# Nanobody design against a cyanobacterial glyoxalase-family protein

The target was a glyoxalase/bleomycin resistance protein/dioxygenase from Cyanophyceae, possibly a single domain of it. The site spanned a helix, neighbouring strands and nearby loops.

Target sequence: MHHVSIRTADIFRSIAFYGLLGFEVEERFTTGMTLACWLAGALGRIELIQIPEPKPAPDAWLDEHYTGYYHTSFLVDDVAATVERLAAAGVPVLLEPRPQQIGERTYMVAFIVDPDGLPIELLAAA

Starting nanobody: QVQLQESGGGLVQAGGSLRLSCAASGQINSNYVMGWFRQAPGKEREFVALISLRDGLAYYADSVQGRFTISRDNAETTVYLQMNSLKPEDTAVYYCAAYPILESPSEKRYYYWGQGTQVTVSS

A model of the two together, with the target as the first chain:
């Protein structure tokens, strides 16, 4: 997989946000009034595309009946510490860190939201 | 409301340099993006360079990367565009632009525009 593509209302806000997760701008692209970039991190690449006239996405977190992409999940060393750091930077938290049984294993799990309302799971082996 | 005043345009030979300035006044703060767009005759307005007043992150069009540098002075609410190695294809009216960083996808982006300043690059 080369990247996940995310349409964003404001690419400057999104670049700053994904920087908190260790992503850095790799390459920038433009077409007219549309700004785009690739962000590279240890876990892969994100494409951001700023759309000139944004509209809110459906809220997949609150309405489980929407199909399609739901969330991304990032493996982190310490979920609680990561959430604390992101919350201090003003990132909304959808689900506070807690142990979660997934299959036969227990993980530490939390959810945050990206600048455009997209859920992001933070995950660590418990 | 935000008012933008450009200066520094003019006529220059290819390979030369110019420095554009844009001073902003009104209800503008560090949560704004400022920068430059340009429009050549018969063409659509196109992105040149933007800088976030919040953190100084800069963004450049591919056609000017490495030749143009945008910078900010938050104390004066002013941005500058240093244009080096100018080419005839850089000839355009350069517009200063500003908009608030959108804090929600439900917000509409509204650009404030200056009057424009002519840059003419002769061969």

At the start, the binder's CDR2 lay against target I11, F12 and I15, its CDR3 met target A9, D10, R13 and P56, and its framework covered target T30, M33 and L35. Numbering is sequential along each chain, without an antibody scheme. All structures and binding outcomes here were computed, not measured.

## 1. Y59→F

Y59→F in CDR2 was predicted to be advantageous and became the baseline. Removing the hydroxyl cost hydrogen bonds to the backbone of target F29 and A36, but the ring stayed against target I11, F12, I15, R28 and L35 and exchanged T30 for C37. Binder Y60 gained a backbone hydrogen bond to target T30. This largely nonpolar pocket apparently did not need the hydroxyl.

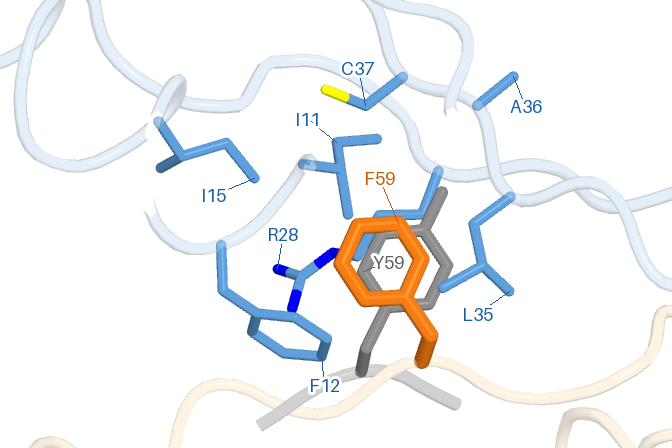
Y59→F among target I11, F12, I15, R28, L35 and C37, with the old side chain gray, the new one orange and target residues blue. Throughout, dashed lines are the polar contacts of just the one model drawn; the text goes by what most predictions agree on, which may be fewer bonds.

## 2. R109→N

In CDR3, R109→N was predicted to be severely damaging. Arginine had hydrogen-bonded to the backbone of target A9 and P52 and rested against target Q50, whereas asparagine only grazed target A9 and D10. The amide was probably too short to reach those backbone partners, and arginine stayed.

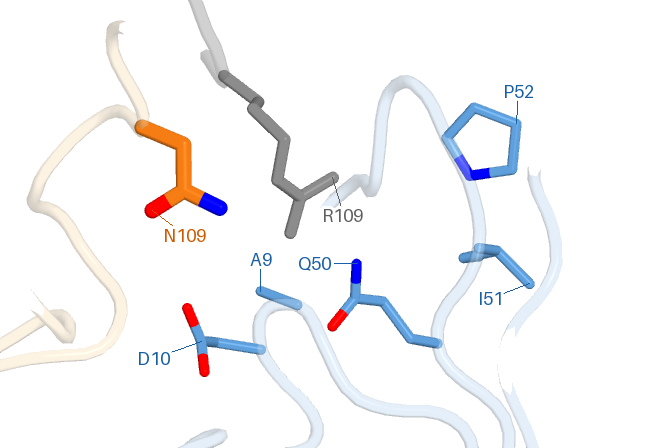
R109→N beside target A9, D10, Q50 and P52.

## 3. A58→W

The CDR2 mutation A58→W was predicted to be advantageous and joined F59 in the baseline. The position kept its backbone hydrogen bond to target R28, and the indole now also lay against that residue. A broad aromatic ring suits arginine's long chain and flat charged tip, which may explain the gain. Binder L50 also picked up contact with target F12.

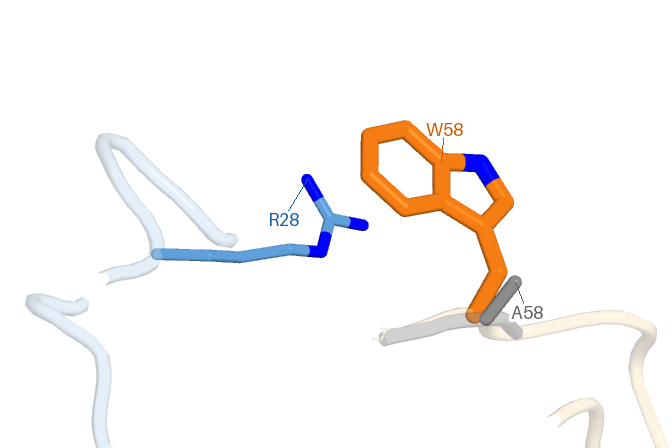
A58→W next to target R28.

## 4. L102→N

The candidate with L102→N in CDR3 was dropped, as the mutation was predicted to be damaging. Leucine had sat against target A9 and D10, its backbone hydrogen-bonded to D10. Asparagine made only glancing contact with target D10 and R13, suggesting that the smaller, polar side chain seated the loop less well.

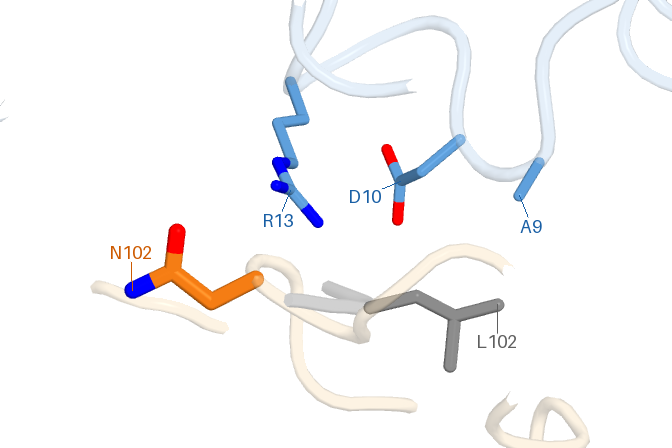
L102→N with target A9, D10 and R13.

## 5. S106→T

S106→T in CDR3 was predicted to be tolerated, leaving the baseline unchanged. Threonine, with its extra methyl group, turned a faint touch on target P56 into proper packing, but that small addition brought no evident benefit.

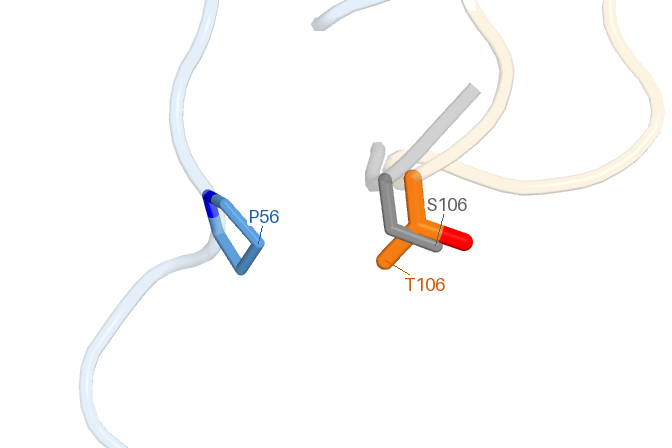
S106→T beside target P56.

## 6. I101→H

Predicted to be neutral, I101→H in CDR3 was not adopted. Isoleucine had contacted target D10, F12 and R13; histidine kept the first two and added a hydrogen bond to D10. Binder E103 gained a salt bridge with target R13, while binder R109 lost its own with target D10, so the polar gains and losses may have cancelled.

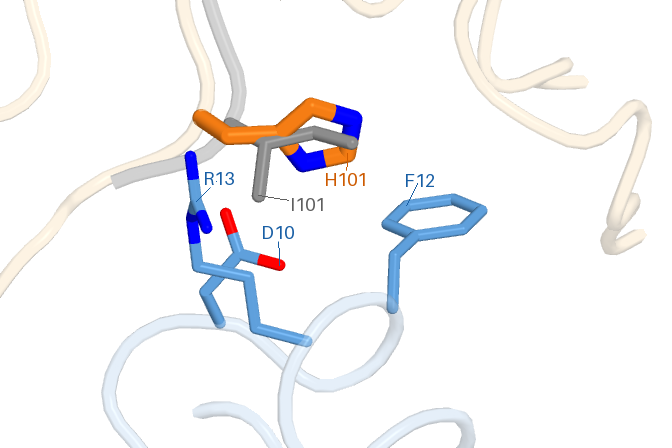
I101→H among target D10, F12 and R13.

## 7. L102→P

L102→P was predicted to be tolerated, and leucine stayed. Proline has no backbone NH, and the hydrogen bond to target D10 disappeared, along with packing on target A9. Unlike asparagine, however, the ring still rested on D10, which suggests that a close fit mattered more here than the hydrogen bond.

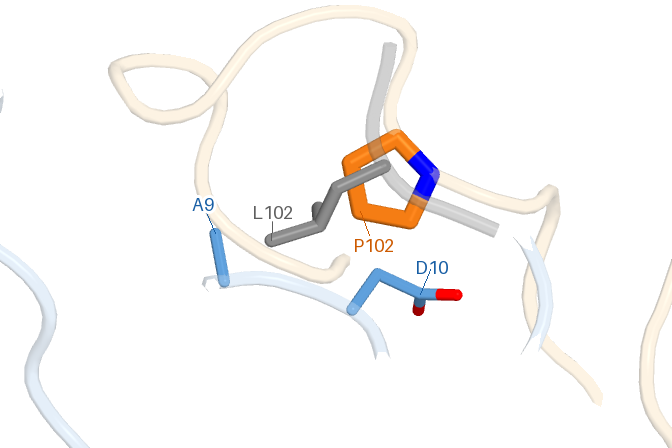
L102→P next to target A9 and D10.

## 8. R54→K

The CDR2 swap R54→K was predicted to be neutral and was not carried forward. Arginine had only brushed target F12, R13 and A16, and lysine made no lasting contact. With the charge preserved at the rim of the interface, there was probably little to lose.

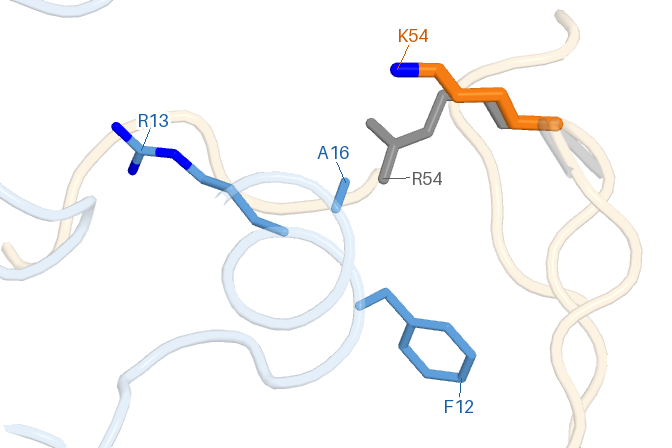
R54→K with target F12, R13 and A16.

## 9. F59→Y

Reversing the first mutation with F59→Y was predicted to be tolerated, and the baseline kept phenylalanine. Tyrosine regained a hydrogen bond to the backbone of target A36 but gave up packing on target I15 and T30. With binder W58 now present, the two rings fared alike; the contacts did not explain why the earlier difference had faded.

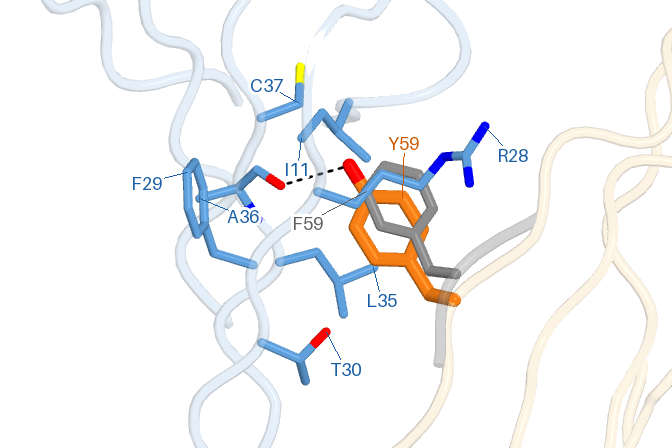
F59→Y among target I11, R28, T30, L35 and A36.

## 10. S52→L

S52→L in CDR2 was predicted to be neutral, so serine remained. Both side chains lay against target F12, and the larger leucine found no new partner. Binder I101 meanwhile lost contact with target F12 and R13, perhaps offsetting any benefit from the added nonpolar surface.

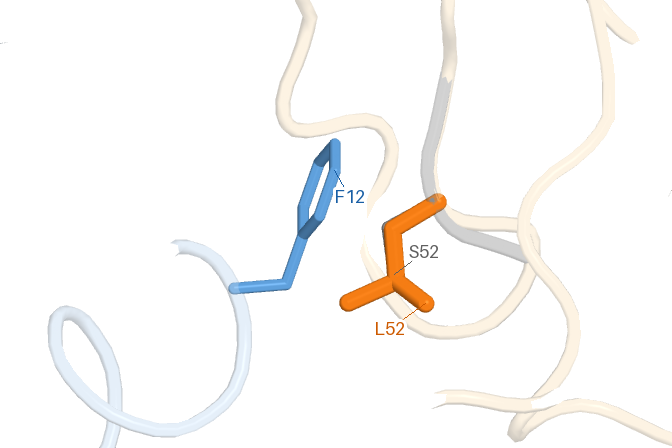
S52→L beside target F12.

## 11. L102→F

L102→F was predicted to be damaging and was discarded. Phenylalanine leaned on target R13, abandoning leucine's packing on target A9 and D10 and the backbone hydrogen bond. Hydrophobicity alone was apparently not enough, and the bulky ring may not have fitted where leucine and proline had.

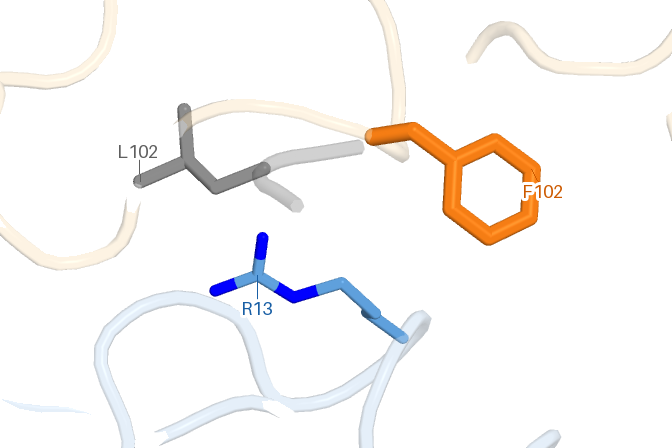
L102→F near target R13, with the old binder laid onto the new pose.

## 12. Y99→L

In CDR3, Y99→L was predicted to be damaging, and tyrosine was retained. It had only skimmed target D10, F12 and Q50, while leucine made no steady contact. Such faint interactions hardly explain the outcome, though the aromatic ring may have supported the loop's shape.

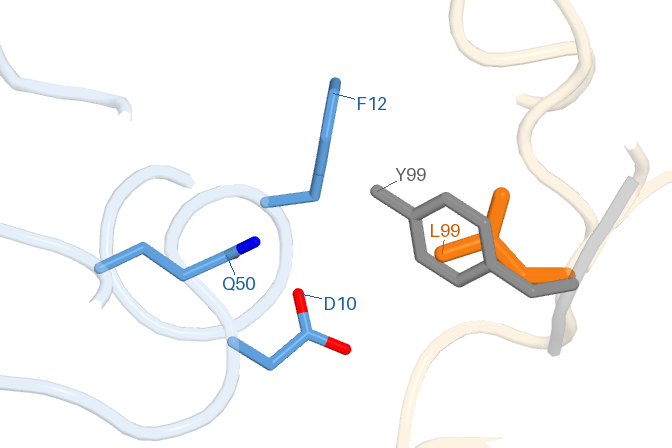
Y99→L with target D10, F12 and Q50.

## 13. R109→A

The truncation R109→A was predicted to be damaging and was set aside. In this baseline, arginine hydrogen-bonded to the backbone of target A9 and formed a salt bridge with target D10. Alanine had neither the reach nor the charge to replace it, and binder I101 also came away from target D10.

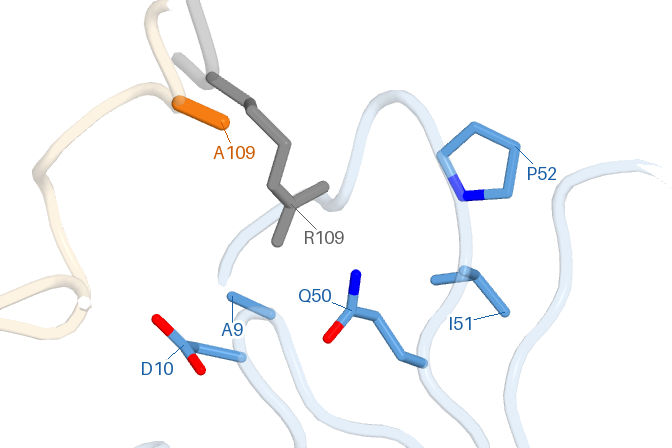
R109→A with target A9, D10, Q50 and P52.

## 14. L57→I

L57→I in CDR2 was predicted to be advantageous and entered the baseline alongside W58 and F59. Both isomers contacted target F12 and I15, and no new partner appeared to account for the gain. Isoleucine branches closer to the backbone and may have matched this nonpolar helix face more snugly.

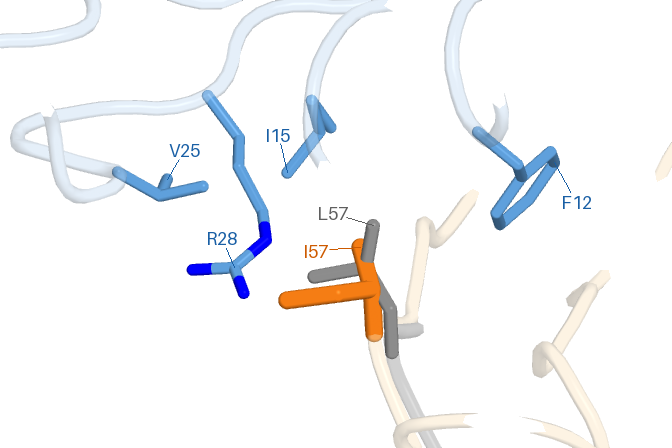
L57→I among target F12, I15, V25 and R28.

## 15. R109→G

Predicted to be strongly damaging, R109→G was rejected. Glycine lost the hydrogen bond to target A9 and the salt bridge with target D10, and binder I101 again left D10. A new backbone hydrogen bond from binder L102 to target R13 did not compensate. As with asparagine and alanine, lost reach was the likely cause, perhaps compounded here by a floppier loop.

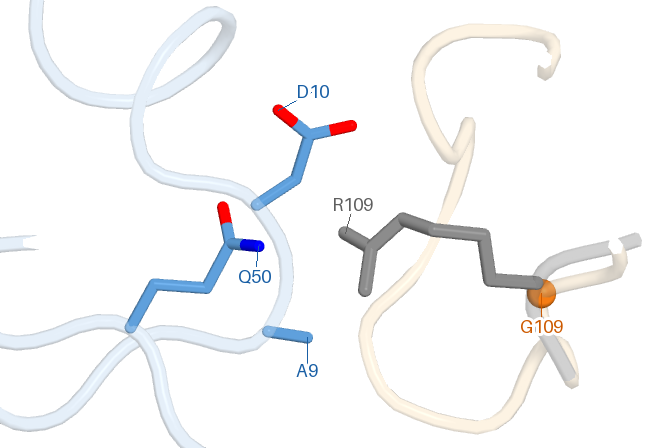
R109→G with target A9, D10 and Q50.

## 16. L102→D

L102→D was predicted to be severely damaging, so the baseline stood. Aspartate lost leucine's contacts with target A9 and D10 and scarcely reached target R13. Binder I101 and P105 also parted from target D10 and D116, respectively. Repulsion from target D10 could explain why aspartate fared worse than the similarly sized asparagine.

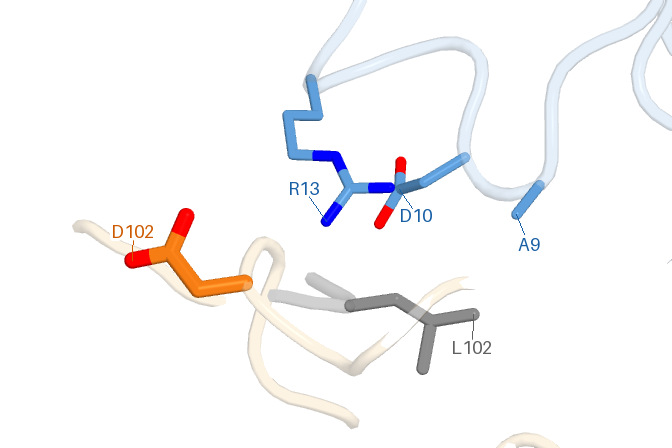
L102→D with target A9, D10 and R13.

## The resulting design

The best design was candidate 14, carrying L57→I + A58→W + Y59→F, all in CDR2. It was predicted to be far better than the starting nanobody, with a confidently modelled interface.

Final nanobody: QVQLQESGGGLVQAGGSLRLSCAASGQINSNYVMGWFRQAPGKEREFVALISLRDGIWFYADSVQGRFTISRDNAETTVYLQMNSLKPEDTAVYYCAAYPILESPSEKRYYYWGQGTQVTVSS

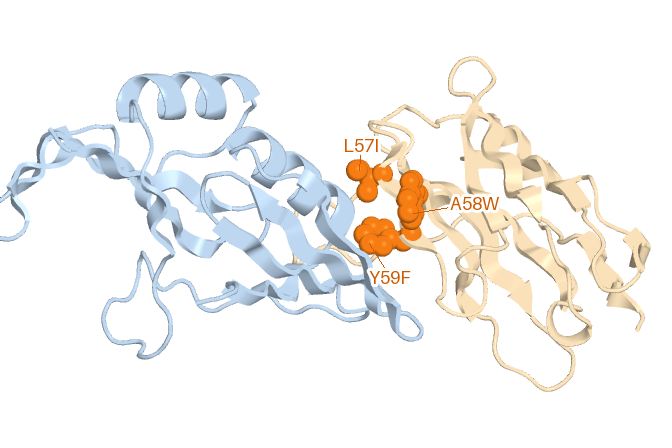
The final complex, with the target pale blue, the binder pale orange and the side chains changed from the start as orange spheres.

## What this target wants from a binder

In CDR2, the predictions favoured nonpolar and aromatic side chains: isoleucine at 57 against target F12 and I15, tryptophan at 58 against target R28, and a ring at 59 among target I11, F12 and L35. Phenylalanine served at 59, though tyrosine matched it once W58 was present.

In CDR3, they favoured preserving the contacts around target A9 and D10. That meant a long, positively charged arginine at binder position 109 and a compact nonpolar residue, leucine or proline, at 102. Tyrosine was preferred to leucine at 99, while binder positions 52, 54, 101 and 106 each accepted the one alternative tried, without gain.

The predictions argued against shortening binder R109 and against a polar amide, a bulky aromatic ring or especially a negative charge at binder position 102, beside target D10.